The target is a Zf-HC2 domain-containing protein from Pseudomonadota.

Target sequence: MRLLLARHKMLRITCQHASRLLSQQEDAPLPFGKRVRLRLHLAVCDACSNVARQFAAIRLALQDWRERD

Starting minibinder: MLRKLKKVAKDLEKKLKSGKGSKKDAKFLKIVKKTITTLMNFLYAIPPPDMSPEENEKELKKVNPTLDKYIAQLEAVIN

Structure prediction before any mutation:
């Protein structure tokens, strides 16, 4: 059963690694495996979920700057 | 994120060097550079060998208020 892979220790990532993936995702699409690991981490980590929202806010600020100038 | 931030910083430096930049542009660039430094330090620092996952999360929680501060500063420059 493939559900056991979602709980496998090699699918768990650190907050630093998750934040790195969030940063990379803002610049380019992530491969499927990295997207799965990131989603699993965000489901249980509020600090990294905050980072995701913070990166979105930064992206919007950068877009707003470009559009005003 | 780092690619986006570095691109904006490069564009602002070019605009300011050419004499076309405003005081707002200079202020925005300063905050963008601080954001890059903070992210580089957190995202790519080599953790101590015995840092636990709990300590890693705790270090990230220290960065959250700093990022919130920079976001507020960026938004204030834009209006």
């Amino acid at each position: 059963m493939r559900l056991l892979l979602a709980r496998h220790k090699m699918l768990r990532i650190t907050c630093q690694h998750a934040s790195r993936l969030l940063s990379q995702q803002e610049d380019a699409p992530l491969p499927f495996g990295k997207r799965v690991r990131l989603r699993l981490h965000l489901a249980v980590c509020d600090a990294c979920s905050n980072v995701a929202r913070q990166f979105a806010a930064i992206r919007l600020a950068l877009q707003d700057w470009r559009e005003r100038d | 994120m780092l690619r986006k931030l570095k691109k904006v910083a490069k564009d602002l430096e070019k605009k300011l060097k050419s004499g076309k930049g405003s005081k707002k542009d200079a202020k925005f660039l300063k905050i963008v550079k601080k954001t890059i430094t903070t992210l580089m330090n957190f995202l790519y620092a080599i953790p101590p060998p015995d840092m636990s996952p709990e300590e890693n999360e705790k270090e990230l929680k220290k960065v959250n208020p700093t990022l919130d501060k920079y976001i507020a500063q960026l938004e204030a420059v834009i209006n």

All structures and binding outcomes here come from computation, not from measurement.

## Position 60

What does Leu60Ile do in the binder's third helix, where the leucine rests against target Cys15, Ala47, Cys48 and Val51? Predicted binding is about the same, so the starting design remains the running best. Isoleucine touches only target Cys15 and Gln16, which suggests some freedom in how this space is filled.

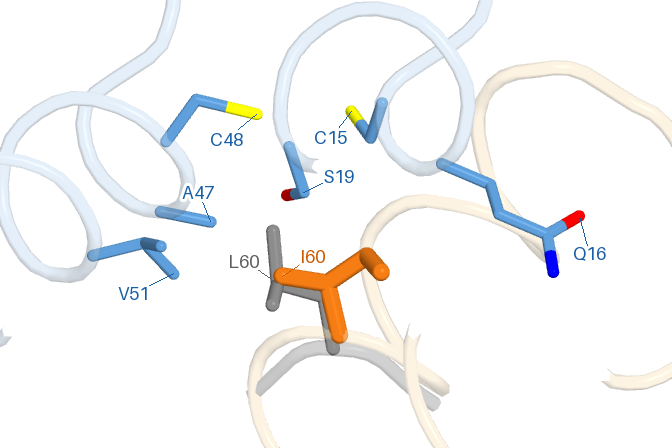
Leu60Ile, with the old side chain in gray, the new one in orange, and target Cys15, Gln16, Ser19, Ala47, Cys48 and Val51 in blue. Each close-up shows one of several predicted models, with close polar atoms joined by dashes; the description keeps to bonds found in a majority of the models.

## Position 35

Does Thr35Ala matter in the second helix, where the threonine just grazes target Ile58? The edit is predicted to be harmless, but it brings no gain and is not kept. Alanine makes no lasting contact, so the threonine probably adds little.

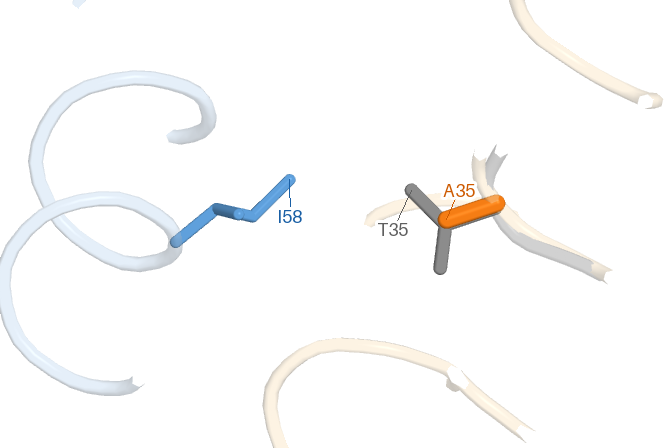
Thr35Ala beside target Ile58.

## Positions 7 and 33

Binder Lys7 sits near the like-charged target Arg66, while Lys33 has no steady target partner. What follows from Lys7Asp + Lys33Ile? Predicted binding is far weaker. The variant cannot be placed reliably on the target, so contacts offer no explanation, however appealing an aspartate beside an arginine may look.

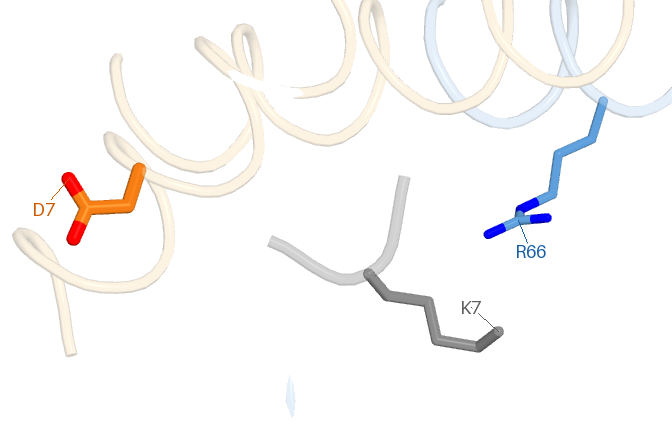
Lys7Asp near target Arg66, with the variant laid onto the earlier design's pose.

## Position 67

How does Leu67Val fare, shortening a third-helix side chain that leans on target Gln54? It leaves predicted binding essentially unchanged and is not carried forward. Valine still reaches that glutamine, so a smaller hydrophobic residue seems sufficient.

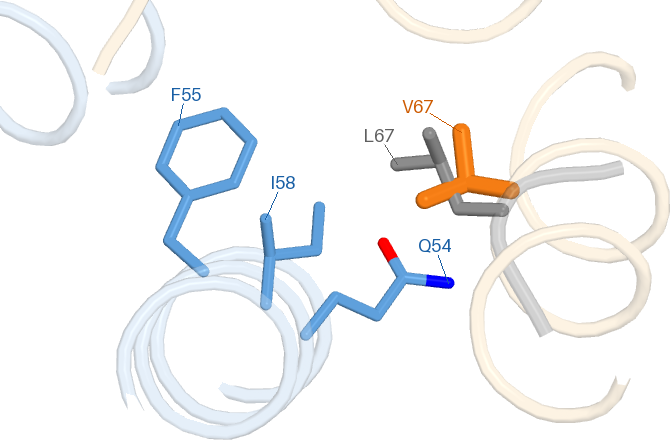
Leu67Val with target Gln54, Phe55 and Ile58.

## Positions 43 and 57

Binder Leu43, in the second helix, lies against target Ser19 and Arg20, with backbone hydrogen bonds to Gln16 and Arg20. Binder Glu57 touches target Cys15. What about Leu43Phe + Glu57Thr?

The pair is predicted to diminish binding. Phenylalanine reaches target Val51 and Phe55 but gives up the Arg20 packing and the Gln16 bond, while threonine still touches Cys15. Binder Tyr44 gains a hydrogen bond to target Ser23. The ring may fit awkwardly, though either edit could be responsible.

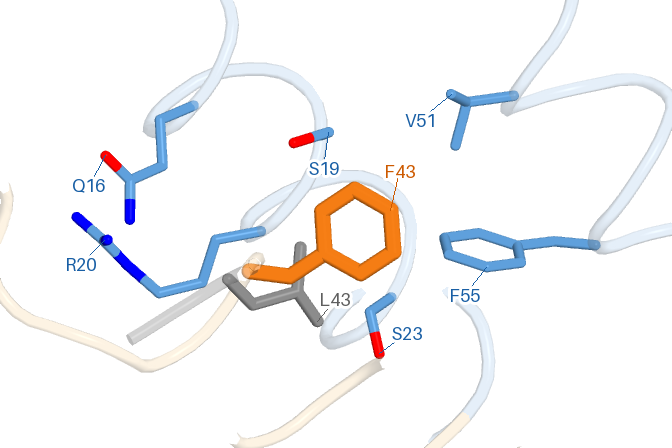
Leu43Phe among target Gln16, Ser19, Arg20, Val51 and Phe55.

## Position 2

What happens with Leu2Tyr at the start of the first helix, where the binder's backbone hydrogen-bonds to target Asp27? This variant is expected to be a weaker binder. The bond switches to target Ser23, hinting that the bulkier residue shifts how the helix tip sits.

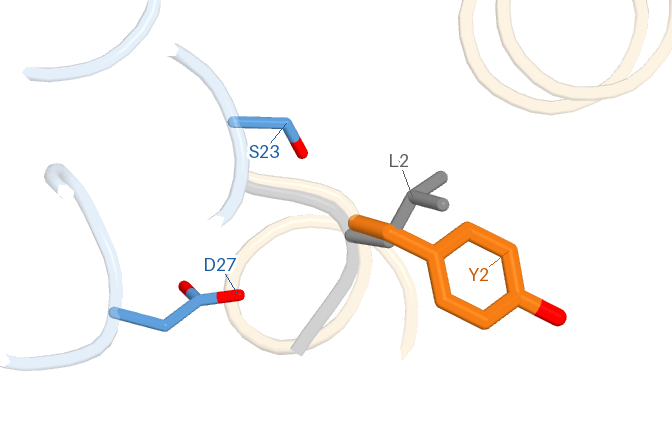
Leu2Tyr with target Ser23 and Asp27.

## Positions 56 and 60

Binder Asn56 hydrogen-bonds to the backbone of target Cys15 and Gln16, one turn from where binder Leu60 meets target Cys15 and Ala47. How does Asn56His + Leu60Tyr compare?

Predicted binding holds level, and the running best stands. Histidine loses the asparagine's bonds, while tyrosine forms its own with target Ser19 and the Cys15 backbone. One edit may offset the other.

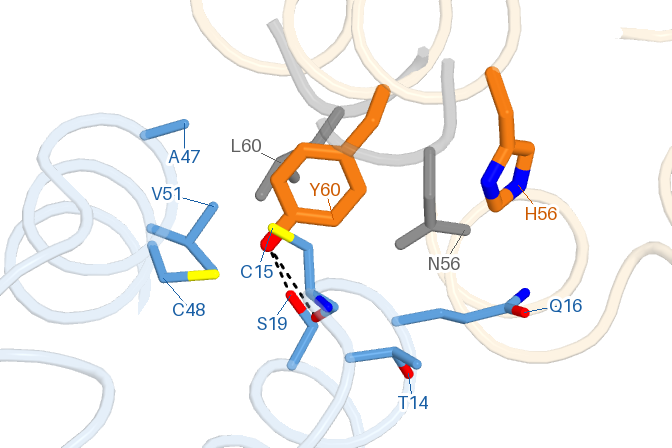
Asn56His + Leu60Tyr around target Cys15, Gln16, Ser19 and Ala47.

## Positions 57 and 75

What if two third-helix charges are reversed by Glu57Lys + Glu75Arg, where the first glutamate touches target Cys15 and the second has no stable contact? The pair is predicted to boost binding, and the variant becomes the running best.

Binder Lys57 forms a salt bridge with target Asp46 and lies along Cys15, Cys45 and Ala47. Binder Arg75 bridges to target Asp64 and rests on Ala61. Positive side chains probably suit these acidic spots, although this variant cannot separate their contributions.

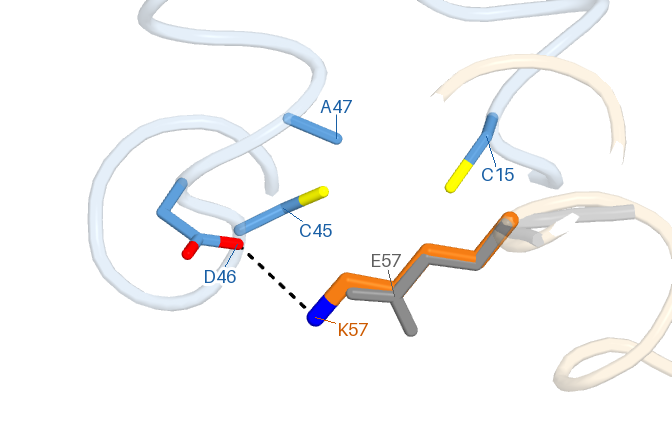
Glu57Lys with target Cys15, Cys45, Asp46 and Ala47.

## Positions 42 and 43

Binder Phe42 and Leu43 both cover target Ser19 and bond to Gln16 through their backbones. What does the more polar Phe42His + Leu43Thr do? It is predicted to diminish binding sharply. Both new residues only skim the target, and binder Tyr44 comes off target Arg20. Hydrophobic bulk may be what seats this end of the second helix.

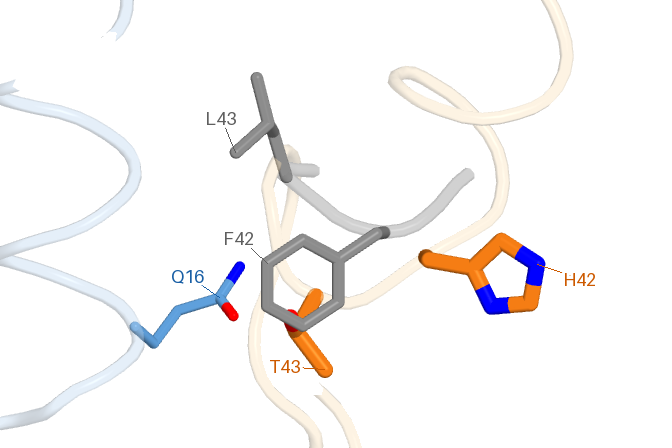
Phe42His + Leu43Thr near target Gln16, with the old binder laid onto the new pose.

## Positions 33 and 75

Binder Lys33 has no regular target contact, whereas Arg75 engages target Ala61 and Asp64. Where does Lys33Ile + Arg75Lys lead? Predicted binding is much weaker. Neither new residue holds the target, and binder Leu2 and Arg3 lose their bonds to target Asp27. The missing salt bridge is a plausible cause, but so is Lys33Ile, which has now accompanied two large drops.

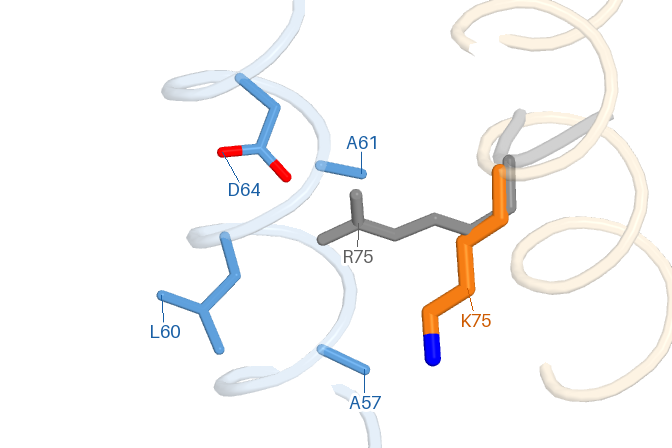
Arg75Lys with target Ala57, Leu60, Ala61 and Asp64.

## Positions 12 and 71

What comes of Leu12Phe + Ile71Gln, given that the leucine brushes target Trp65 and the isoleucine sits against target Gln54, Ala57 and Ile58? The combination is predicted to be very harmful. Phenylalanine settles onto the tryptophan, but glutamine keeps only the alanine contact. A polar amide is probably a poor match for this largely hydrophobic patch.

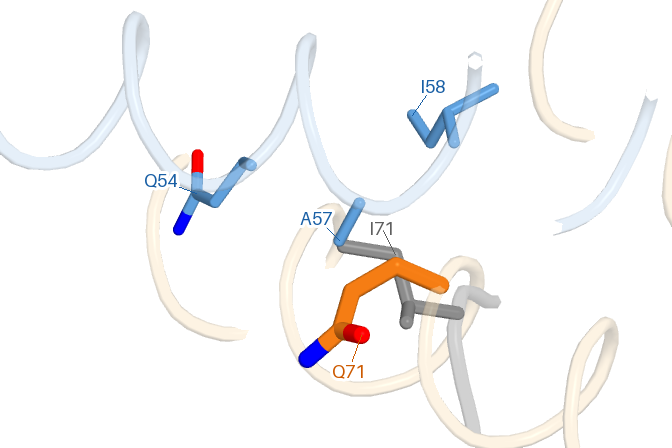
Ile71Gln facing target Gln54, Ala57 and Ile58.

## Position 43

Does moving a side-chain branch with Leu43Ile matter, where the leucine contacts target Gln16, Ser19 and Arg20? Predicted binding is stronger, and the edit joins Lys57 and Arg75 in the running best.

Isoleucine loses the backbone bond to target Gln16 but stays against Ser19 and Arg20, and binder Tyr44 hydrogen-bonds to target Ser23. That bond also appears in the weaker variant containing Leu43Phe, so the benefit may lie in gaining it while preserving the packing against target Arg20.

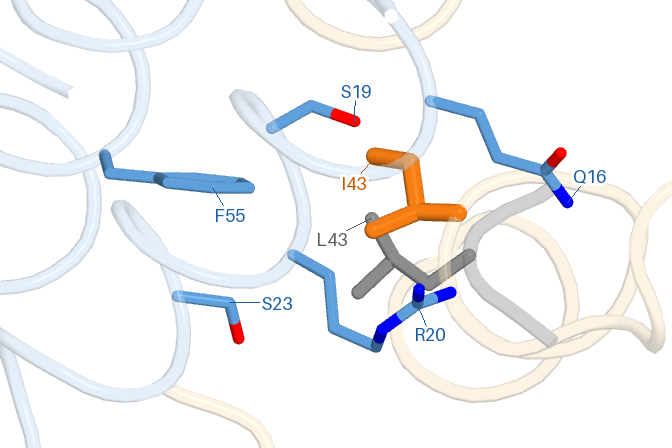
Leu43Ile among target Gln16, Ser19, Arg20, Ser23 and Phe55.

## Positions 3 and 45

Binder Arg3 touches target Asp27 and bonds to it through its backbone, while the backbone of binder Ala45, in a loop, bonds to target Gln16. What is the effect of Arg3Lys + Ala45Lys? The variant is expected to be a weaker binder. Binder Lys3 retains the arginine's contacts but Lys45 loses its hydrogen bond, making the loop edit the likelier cause.

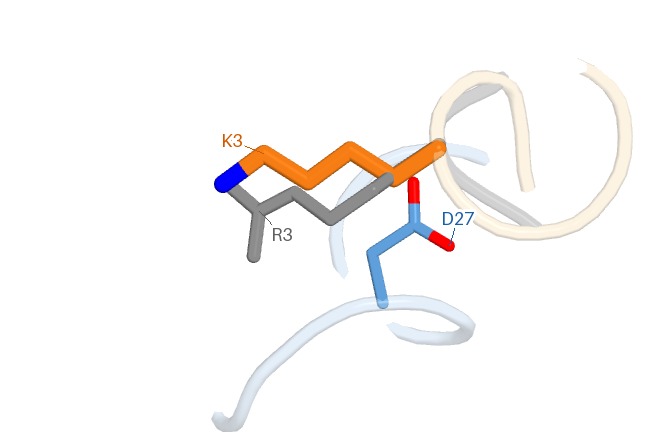
Arg3Lys beside target Asp27.

## Position 47

How about Pro47Val, at a loop proline that hardly reaches target Gln16? It is predicted to be harmful, even though valine sits more closely against that glutamine. Binder Asn64 loses a bond to the backbone of target Ala47. Perhaps proline's rigidity helps position the neighboring helices.

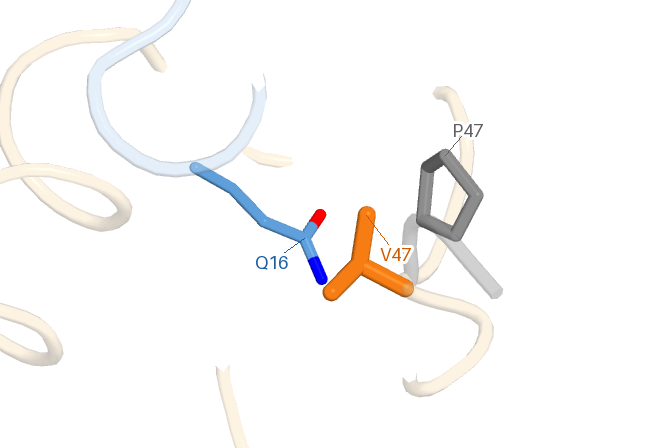
Pro47Val beside target Gln16.

## Position 2 again

What does Leu2Pro do at the helix tip, where the leucine's backbone bonds to target Asp27? Predicted binding is far weaker. Proline makes only glancing contact with target Ser23 and Asp27. It has no backbone NH to donate, which likely explains the lost bond and some of the drop.

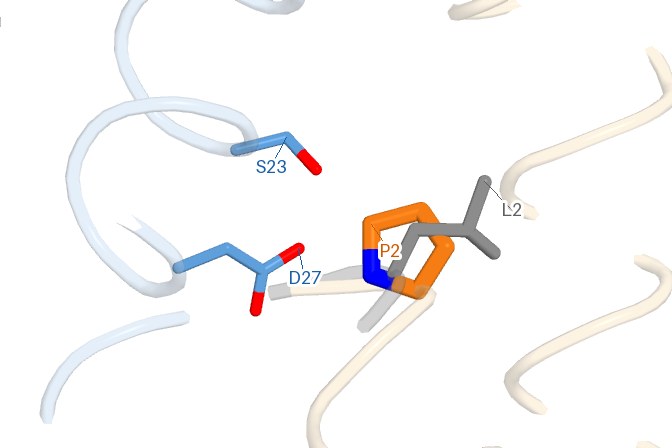
Leu2Pro with target Ser23 and Asp27.

## Positions 45 and 57

Binder Ala45 bonds to target Gln16, and binder Lys57 pairs with target Asp46. How does Ala45Ile + Lys57Glu turn out? It is predicted to diminish binding greatly. Isoleucine has no steady contact, and glutamate touches target Cys15 without the salt bridge. Charge repulsion and the lost loop bond may both contribute.

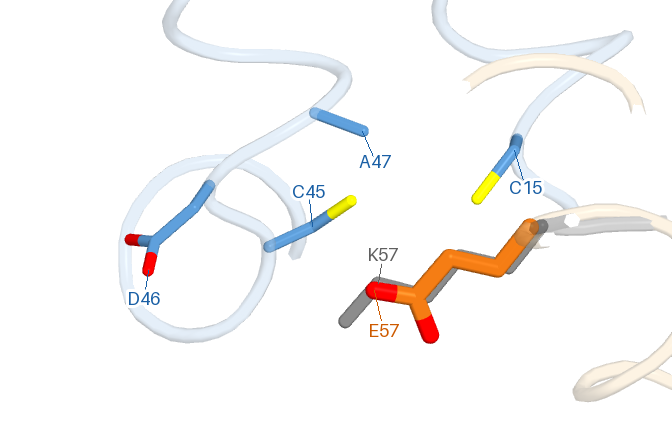
Lys57Glu with target Cys15, Cys45, Asp46 and Ala47.

## Positions 3 and 64

What about Arg3Lys + Asn64Tyr, where the arginine meets target Asp27 and the asparagine hydrogen-bonds to target Gln54 and the Ala47 backbone? This is expected to be a much weaker binder. Lysine again preserves the contacts. Tyrosine presses on target Ala47 and Val51 but loses the side-chain bond to Gln54, and binder Asn56 and Leu60 lose contacts too, suggesting that the ring crowds the third helix.

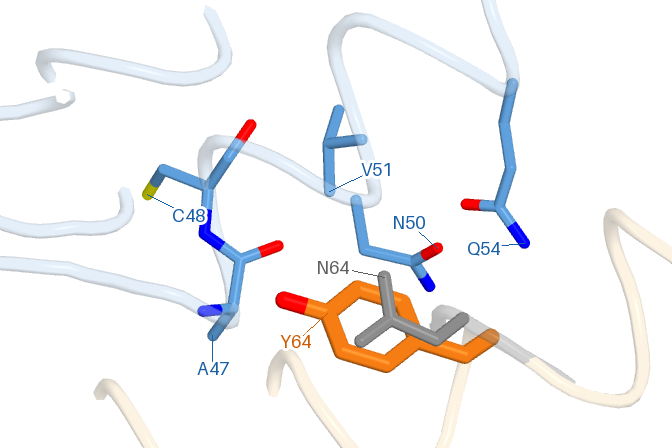
Asn64Tyr among target Ala47, Cys48, Asn50, Val51 and Gln54.

## Positions 45 and 75

With binder Ala45 bonded to target Gln16 and binder Arg75 bridged to target Asp64, what does Ala45Asn + Arg75Leu bring? The pair is predicted to be strongly harmful. Asparagine keeps the backbone bond, whereas leucine forms no salt bridge and scarcely meets target Ala61. Losing the arginine looks like the larger cost.

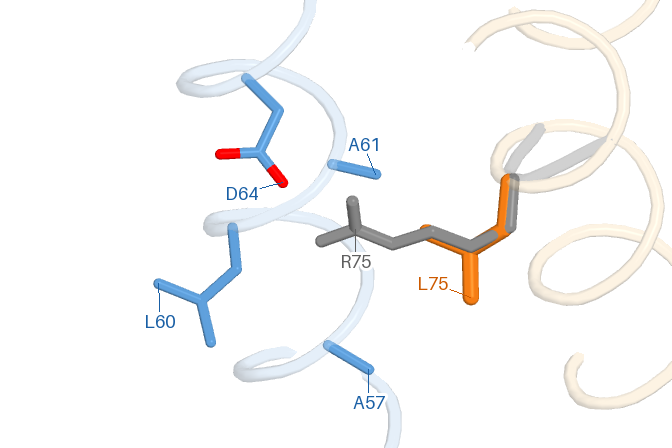
Arg75Leu with target Ala57, Leu60, Ala61 and Asp64.

## Positions 28 and 68

Binder Phe28 nestles against target Leu62 and Trp65, and binder Asp68 hydrogen-bonds to target Gln54. What does Phe28Met + Asp68Val change? Predicted binding is weaker. Methionine holds only the tryptophan, and valine cannot replace the hydrogen bond. Either loss could account for the result.

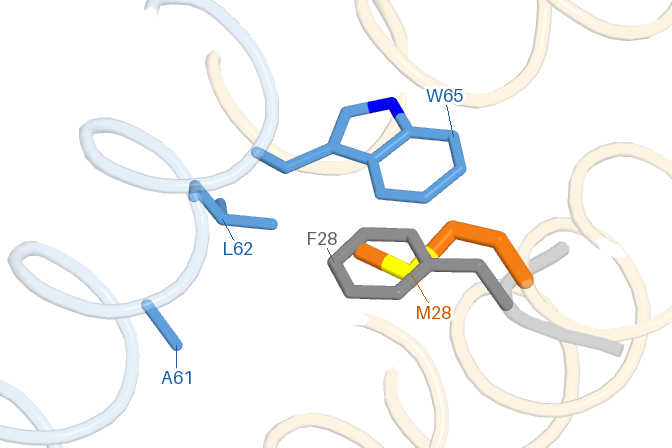
Phe28Met with target Ala61, Leu62 and Trp65.

## What the target wants

The best design overall carries Leu43Ile + Glu57Lys + Glu75Arg and is expected to be a far stronger binder than the starting design.

Final sequence: MLRKLKKVAKDLEKKLKSGKGSKKDAKFLKIVKKTITTLMNFIYAIPPPDMSPEENKKELKKVNPTLDKYIAQLRAVIN

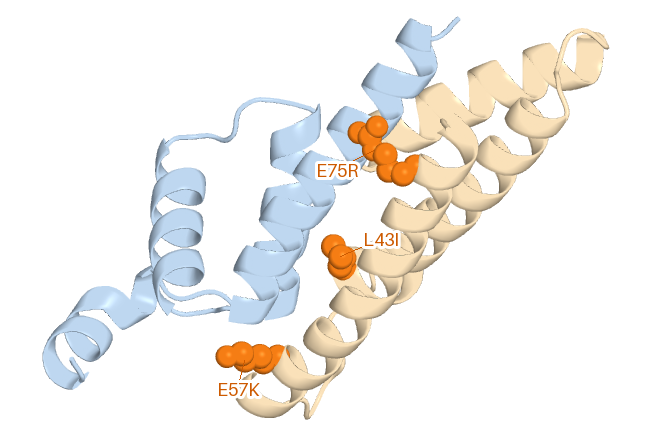
The final complex, with the target in pale blue, the binder in pale orange and the side chains that differ from the start as orange spheres.

The predictions favor positive charges on the binder's third helix, with Lys57 facing target Asp46 and Arg75 facing target Asp64. Between them, they favor compact polar Asn64 and Asp68 for bonding to target Gln54, and hydrophobic Ile71 against target Ala57 and Ile58. On the second helix, aromatic Phe28 and Phe42 appear worth retaining. These preferences are all inferred from paired edits.

Single edits favor isoleucine at binder position 43, against target Ser19 and Arg20, and proline at loop position 47. They also favor leucine over tyrosine or proline at position 2, where the binder's backbone meets target Asp27. Binder positions 35, 60 and 67 tolerate modest changes.

The predictions argue against putting polar residues into hydrophobic contacts, breaking either of the third helix's salt bridges, and enlarging binder Ala45 or Asn64. Lys33Ile also deserves caution, although that binder position has no steady contact with the target.